# Exploring a minibinder for a bacterial peptidase A2 domain-containing protein

The target is a bacterial peptidase A2 domain-containing protein.

Target sequence: MELSRVSGRLTGPTGRSERVELLVDTGATLLVIPHDLAERLDVAPLRTQPVVIAGGQRDIWPVGEVRLAVNGQEVTTPCFIAPGGPALLGAVALESLFLAVDPVARRLIPVEGFVG

Starting binder sequence: SQLREFKRMVRRYRRELRRVAGDPRAFEAKSVEAFIALRSAISHAAESVKERLRRLSREFRQFVLDLIDQ

Backbone model:
């Protein structure tokens, strides 16, 4: 998957908000935010989730919830809280925003949803 | 020391998790509590010890996975 970057805004449950650079990575199940960003936005872990990380190793990461705005679309979405690294815009967040990667234009485009 | 205190915290959470391993809701709640506490301790620790605390945290996460697999 070729990564692209988009600007987004994350807002935590207490109203703290930051603009962030998100790397689009459909190989990530959920939106991924680093621990320091989660702390600044008051995003607390709500549960834990076993995951497979780079190299095929298993790990278990906390999962929280955050409000995400990208390209005029906005949703509350679950997020992994990673030990560090960049913020990643993953598959669930993209589908929840009804956005898809246009590989030719290298940008996100709106898509329709399915019911049923 | 921060390292000694962190190790003590990890040992306590390991015992508590074993105690509730048969109760999925209690296990998840205790796991979340532990992840919050361990992450906070790492965040507030001196830079000189953070890498060692991160290694202990990775070991703790493997312990949690091992309990889930049981």
């Amino acid at each position: 998957m070729e990564l692209s970057r988009v600007s987004g805004r994350l807002t935590g449950p207490t109203g703290r908000s930051e603009r962030v650079e998100l790397l689009v990575d459909t190989g990530a199940t959920l939106l991924v935010i680093p621990h320091d960003l989660a702390e600044r936005l008051d995003v607390a872990p709500l549960r834990t989730q076993p995951v497979v990380i780079a190299g095929g190793q298993r790990d278990i990461w906390p999962v929280g919830e955050v409000r995400l705005a990208v390209n005029g679309q906005e949703v509350t979405t679950p997020c992994f809280i990673a030990p560090g690294g960049p913020a990643l815009l993953g598959a669930v967040a993209l589908e929840s925003l009804f956005l898809a990667v246009d590989p030719v234009a290298r940008r996100l485009i709106p898509v329709e949803g399915f019911v049923g | 020391s921060q390292l000694r205190e962190f190790k003590r915290m990890v040992r306590r959470y390991r015992r508590e998790l074993r105690r509730v391993a048969g109760d999925p809701r209690a296990f998840e709640a205790k796991s979340v509590e532990a992840f919050i506490a361990l992450r906070s301790a790492i965040s507030h620790a001196a830079e000189s010890v953070k890498e060692r605390l991160r290694r202990l945290s990775r070991e703790f996460r493997q312990f949690v996975l091992d309990l889930i697999d049981q």

All structures and binding effects described here are predicted by computation, and none is a laboratory measurement.

## 1. E28L and F35L

Q: On binder helix 2, E28 rests against target R47, and F35 against target T48, I60 and P62. What happens when both become leucine?

A: The modelled interface deteriorates sharply, and the starting design remains the baseline. The binder cannot be placed reliably on the target, so there are no new contacts to show which mutation is responsible.

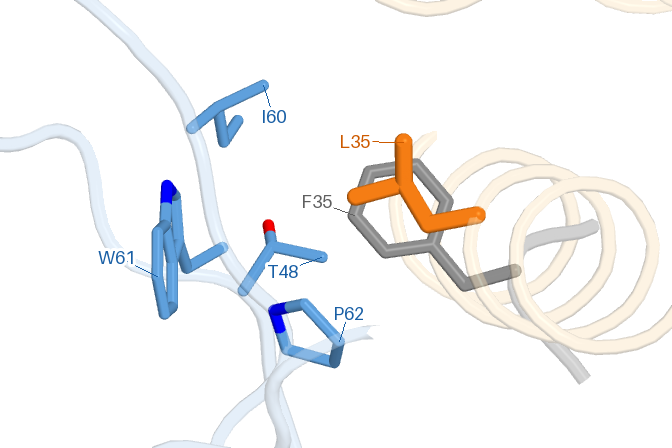
Binder mutation F35L beside target T48, I60, W61 and P62, with the old side chain in gray, the new one in orange and target residues in blue. Dashes in these pictures mark polar contacts in a single prediction; only those that persist from model to model count as bonds in the text.

## 2. Q62E and L65R

Q: On binder helix 3, Q62 grazes target R58, while L65 nestles against target P50, R58, D59 and I60. How do Q62E and L65R fare?

A: This variant is far inferior by the score, and its binding arrangement is uncertain. Arginine may be a poor fit beside the target's nonpolar P50 and I60 and positive R58, though Q62E could also contribute.

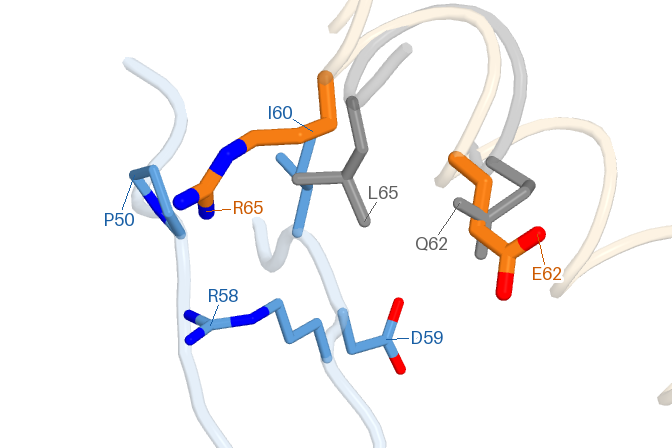
Binder mutations L65R and Q62E near target P50, R58, D59 and I60.

## 3. I36W

Q: Binder I36, on helix 2, touches target P45. What does the larger side chain of I36W do?

A: The modelled interface improves, and I36W enters the baseline. The tryptophan keeps target P45 and reaches H35 and I81, suggesting that its broad ring covers surface that isoleucine leaves open.

Nearby, binder R39 gains contact with target P62 and a hydrogen bond to the I81 backbone, and binder S43 forms a hydrogen bond to target D36. Binder F35 loses contact with target P62.

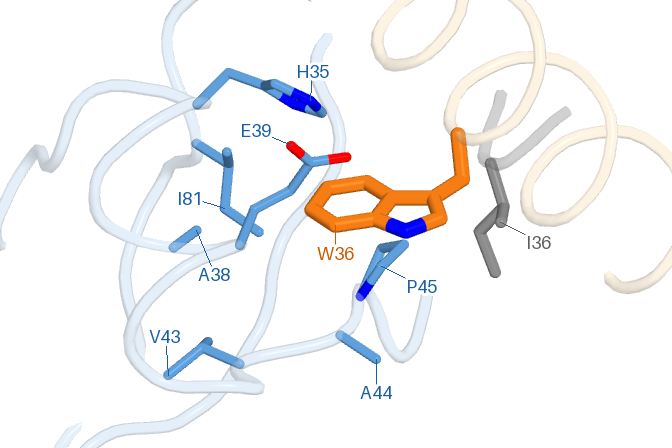
Binder mutation I36W among target residues including H35, P45 and I81.

## 4. R58H and R61W

Q: Binder R58 and R61, on helix 3, both form salt bridges with target D59. The former also contacts and hydrogen-bonds to target Q57, while the latter touches target I60. What follows from R58H and R61W?

A: The modelled interface deteriorates greatly, leaving no dependable placement. Neither replacement offers arginine's steady positive charge, so lost pairing with target D59 is a plausible cause.

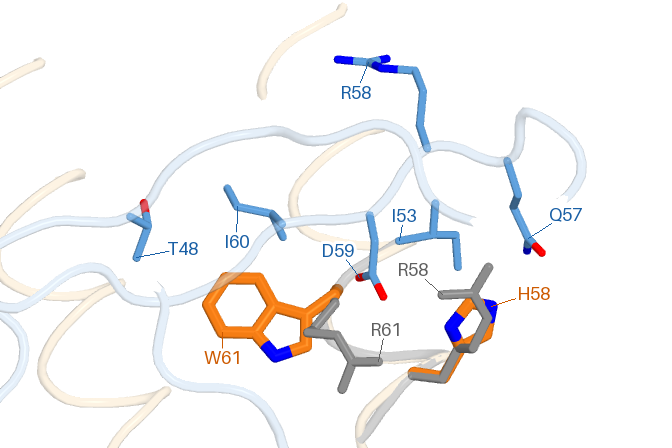
Binder mutations R58H and R61W, overlaid on the baseline pose near target Q57, D59 and I60.

## 5. E28L

Q: In the current baseline, binder E28 only brushes target R47 and T48. What does E28L do alone?

A: By the score, it is far inferior, and the binder's position becomes uncertain. Such light contacts do not explain the drop, although glutamate may supply a useful attraction to the positive target R47. E28L could therefore account for variant 1 without any harm from F35L.

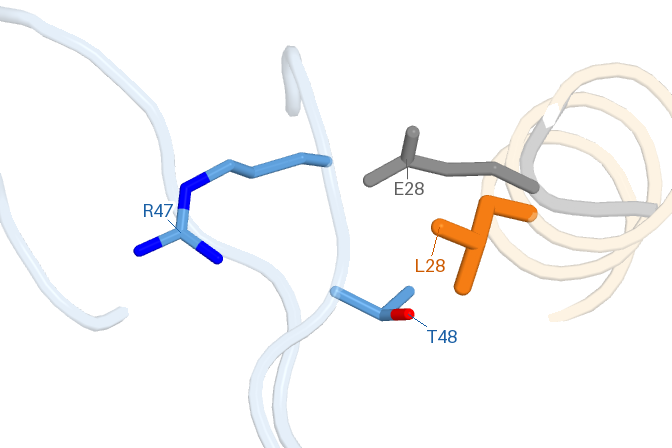
Binder mutation E28L, overlaid on the baseline pose beside target R47 and T48.

## 6. V32D and R61Y

Q: Binder V32, on helix 2, lies against target P45 and R47, and binder R61 pairs with target D59 and touches I60. What comes of V32D with R61Y?

A: The modelled interface deteriorates severely, and no trustworthy complex emerges. Aspartate may be costly to bury against proline, and tyrosine cannot keep the salt bridge. Either could be responsible.

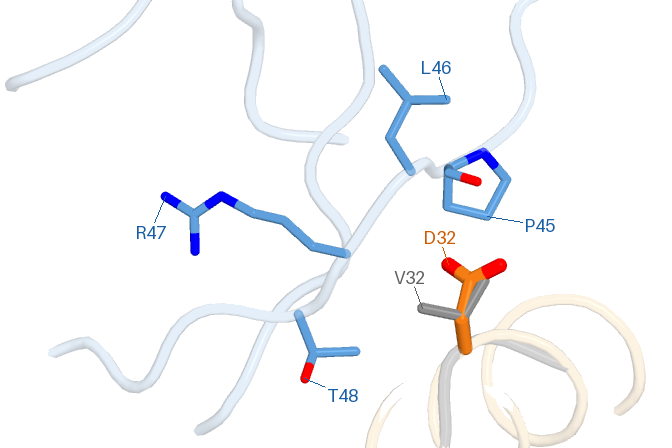
Binder mutation V32D, overlaid on the baseline pose near target P45, L46, R47 and T48.

## 7. R39K and R61P

Q: On helix 2, binder R39 contacts target H35, P62, A82 and P83 and hydrogen-bonds to the I81 backbone. What if R39K accompanies R61P, which replaces a partner of target D59?

A: The result is far inferior by the score, with the binding geometry unresolved. Proline removes a charge and may distort helix 3, while lysine may not reproduce arginine's contacts.

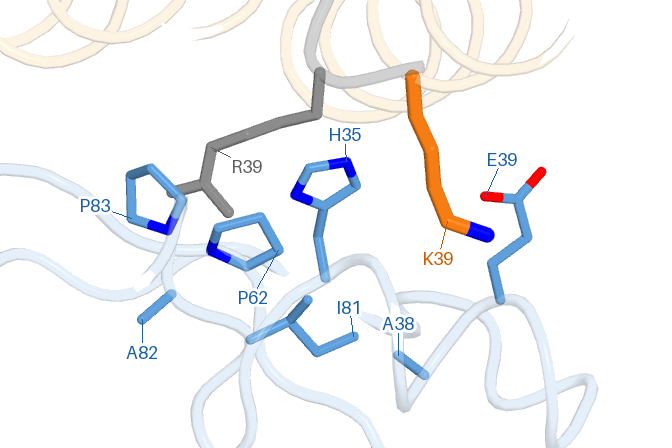
Binder mutation R39K near target H35, P62, I81, A82 and P83.

## 8. S31A and R39M

Q: Binder S31, on helix 2, skims target T48, while binder R39 hydrogen-bonds to the target I81 backbone amid H35, P62, A82 and P83. How do S31A and R39M compare?

A: This variant is superior by the score, and both mutations carry forward. Binder A31 still only skims target T48. Methionine gives up the hydrogen bond but packs against target I81 and keeps the other neighbours. Binder F35 regains target P62, and binder W36 adds target E39 and A44.

An uncharged side chain may suit this proline-rich patch, and alanine may steady the helix, but their effects cannot be separated.

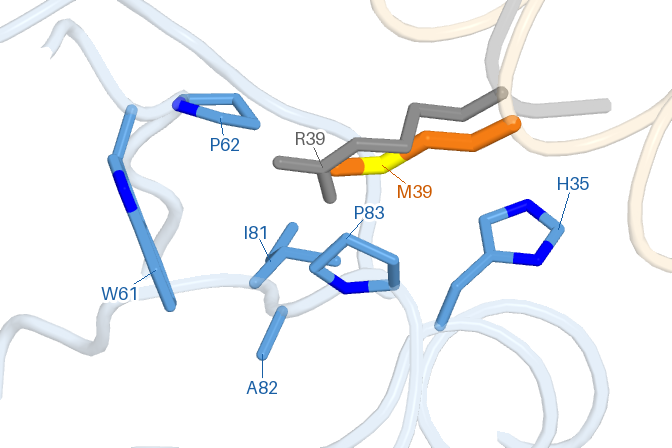
Binder mutation R39M with target H35, P62, I81, A82 and P83.

## 9. R58F and V64T

Q: On helix 3, binder R58 now has no lasting target contact, and binder V64 touches target I60. What is the effect of R58F with V64T?

A: The modelled interface improves, making this the new baseline. Binder F58 lies against target Q57 and D59, and binder T64 keeps target I60. Binder S40 gains a hydrogen bond to target E39, while binder W36 and M39 lose target A44 and I81, respectively. The added aromatic packing may help, though R58F is not tested alone.

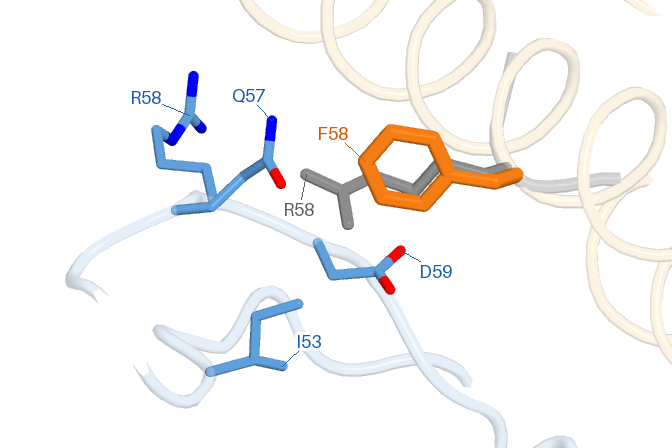
Binder mutation R58F beside target I53, Q57, R58 and D59.

## 10. H44K and R61L

Q: Binder H44, on helix 2, makes glancing contact with target E39, and binder R61 still engages target D59 and I60. Where do H44K and R61L lead?

A: The modelled interface deteriorates steeply, with no reliable docking. Every variant that replaces binder R61 has behaved this way, which points to its salt bridge, although each also carries another mutation.

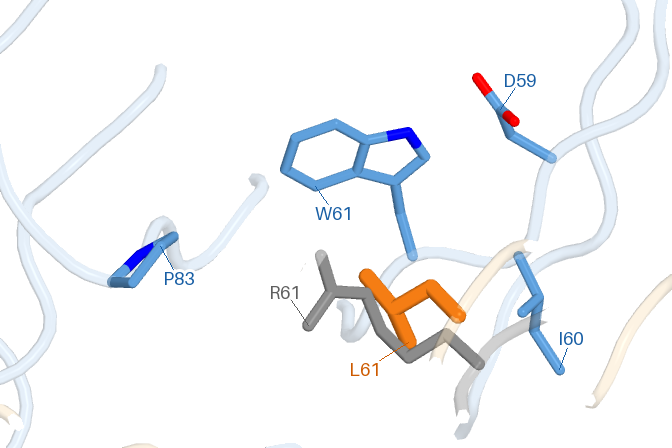
Binder mutation R61L near target D59, I60, W61 and P83.

## 11. L65K and D69E

Q: Binder L65 sits against target P50, R58, D59 and I60, and binder D69, also on helix 3, forms a salt bridge with target R58. What do L65K and D69E change?

A: By the score, the pair is far inferior. Lysine loses target P50 while keeping the other neighbours, and glutamate fails to hold the salt bridge. Binder S40 and T64 also lose their links to target E39 and I60, respectively. Position 65 probably prefers a nonpolar group, and side-chain length may matter at 69.

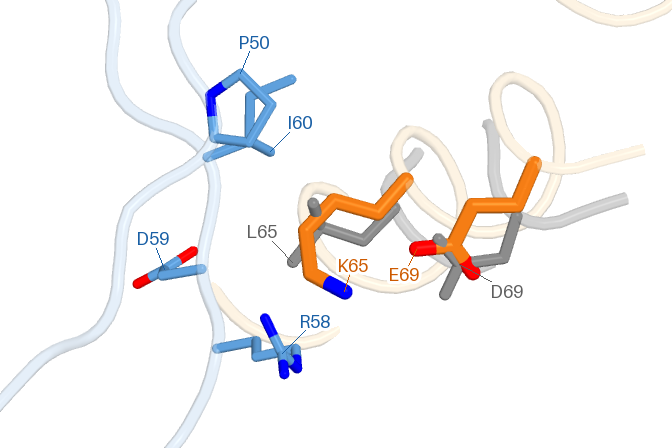
Binder mutations L65K and D69E with target P50, R58, D59 and I60.

## 12. A31L and H44N

Q: Binder A31 and H44 lightly touch target T48 and E39, respectively. How does the design respond to A31L and H44N?

A: Its modelled interface deteriorates. Leucine now packs against target T48, while asparagine finds no stable partner. Binder W36 and M39 regain target A44 and I81, and binder Q62 hydrogen-bonds to target Q57, but binder T64 loses target I60. These mixed changes do not clearly explain the decline.

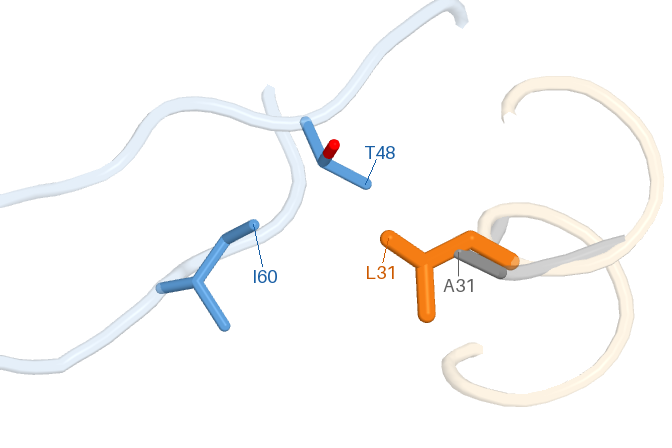
Binder mutation A31L beside target T48 and I60.

## 13. W36N and Q62K

Q: Binder W36 covers target H35, E39, P45 and I81, and binder Q62 hydrogen-bonds to the backbone of target R58. What happens with W36N and Q62K?

A: The variant is inferior by the score. Asparagine keeps target P45 and hydrogen-bonds to H35, but no longer reaches E39 or I81. Lysine makes no persistent contact, and binder S43 loses its bond to target D36. A small polar group probably cannot replace the ring's coverage, though Q62K may share the cost.

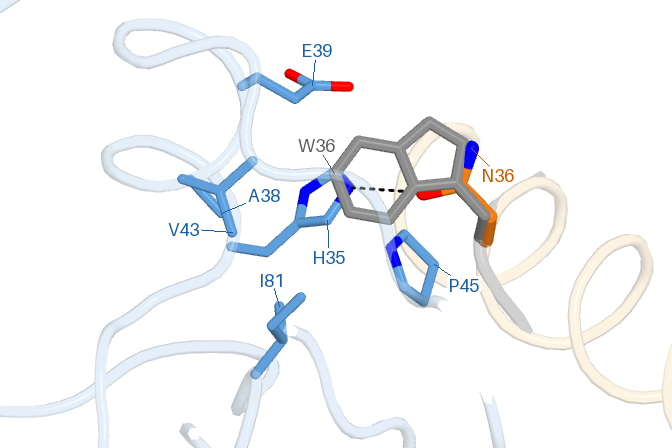
Binder mutation W36N near target H35, E39, P45 and I81.

## 14. F35L and M39Y

Q: Binder F35 contacts target T48, I60 and P62, while binder M39 contacts target H35, P62 and P83. What do F35L and M39Y do together?

A: The modelled interface improves, and both join the baseline. Leucine keeps the old contacts and adds target W61, while tyrosine meets the same residues as methionine. Binder R61 adds packing against target D59, and binder Q62 hydrogen-bonds to target Q57.

An aromatic ring may fit well against histidine and proline, and the smaller leucine may let the helices settle. Neither mutation can take sole credit.

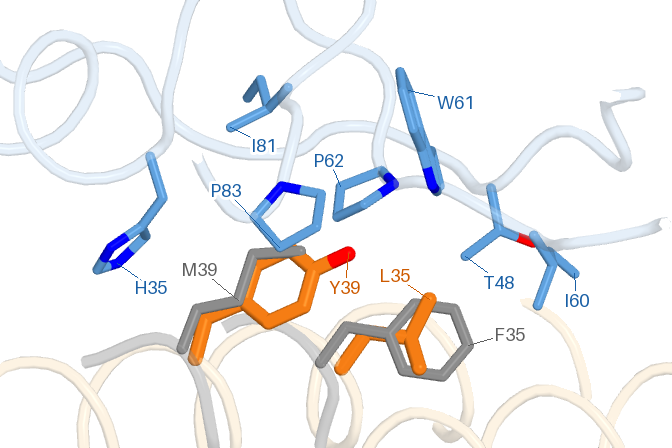
Binder mutations M39Y and F35L among target H35, T48, I60, W61, P62 and P83.

## 15. E28I and D69K

Q: Binder E28 now rests on target R47 and hydrogen-bonds to the backbone and side chain of T48. Binder D69 pairs with target R58. How do E28I and D69K fare?

A: They are far inferior by the score, and the prediction gives no convincing placement. Isoleucine's side chain cannot make those hydrogen bonds, and lysine may repel target R58.

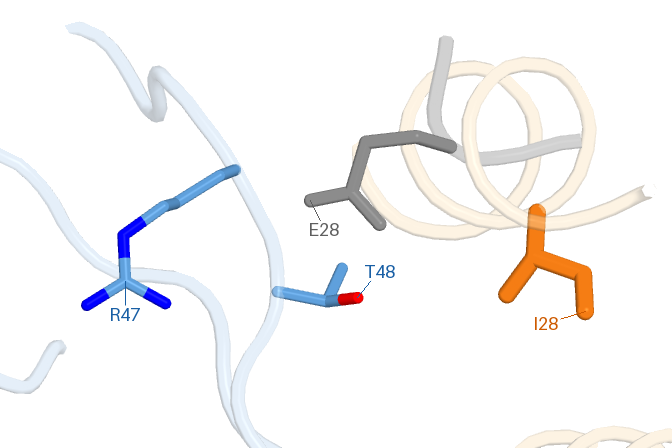
Binder mutation E28I, overlaid on the baseline pose beside target R47 and T48.

## 16. E28T and W36I

Q: Binder E28 engages target R47 and T48, and binder W36 spans target H35, P45, P62 and I81. What results from E28T with W36I?

A: The modelled interface deteriorates. Threonine keeps target R47 but loses the hydrogen bonds to T48, and isoleucine retains only target P45 and P62. Binder V32 gains target L46, while binder L35 loses target I60. Both shorter side chains seem to lack the reach of those they replace.

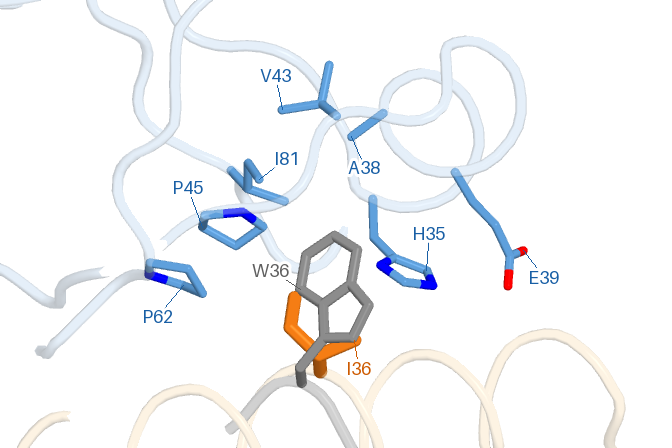
Binder mutation W36I near target H35, P45, P62 and I81.

## What this target wants from a binder

The best design is variant 14, which carries S31A, F35L, I36W, R39Y, R58F and V64T relative to the start. It is far superior to the start by the score, and its interface is predicted with confidence.

Final binder sequence: SQLREFKRMVRRYRRELRRVAGDPRAFEAKAVEALWALYSAISHAAESVKERLRRLSFEFRQFTLDLIDQ

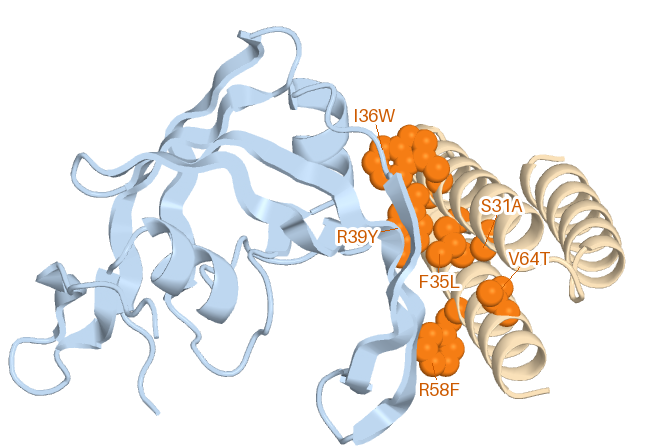
The final complex, with the target in pale blue, the binder in pale orange and side chains that differ from the start as orange spheres.

On binder helix 2, the predictions favor a nonpolar and aromatic centre. Tryptophan at 36, spanning target H35, P45, P62 and I81, has the most direct support. Around it, binder V32 meets target P45 and R47, binder L35 meets target T48 and I60 through P62, and binder Y39 meets target H35, P62 and P83. Polar groups flank this centre, with binder E28, S40 and S43 hydrogen-bonding to target T48, E39 and D36, respectively.

On helix 3, they favor complementary charges around a leucine. Binder R61 pairs with target D59, binder D69 pairs with target R58, and binder L65 packs between them against target P50 and I60. Binder F58 and Q62 add packing and hydrogen bonds around target Q57, and binder T64 touches target I60.

The predictions argue against a nonpolar residue at binder position 28, a smaller one at 36, a charge at 32 or 65, and replacing R61 or D69. Apart from positions 28 and 36, these cautions rest entirely on paired mutations, so each is an inference.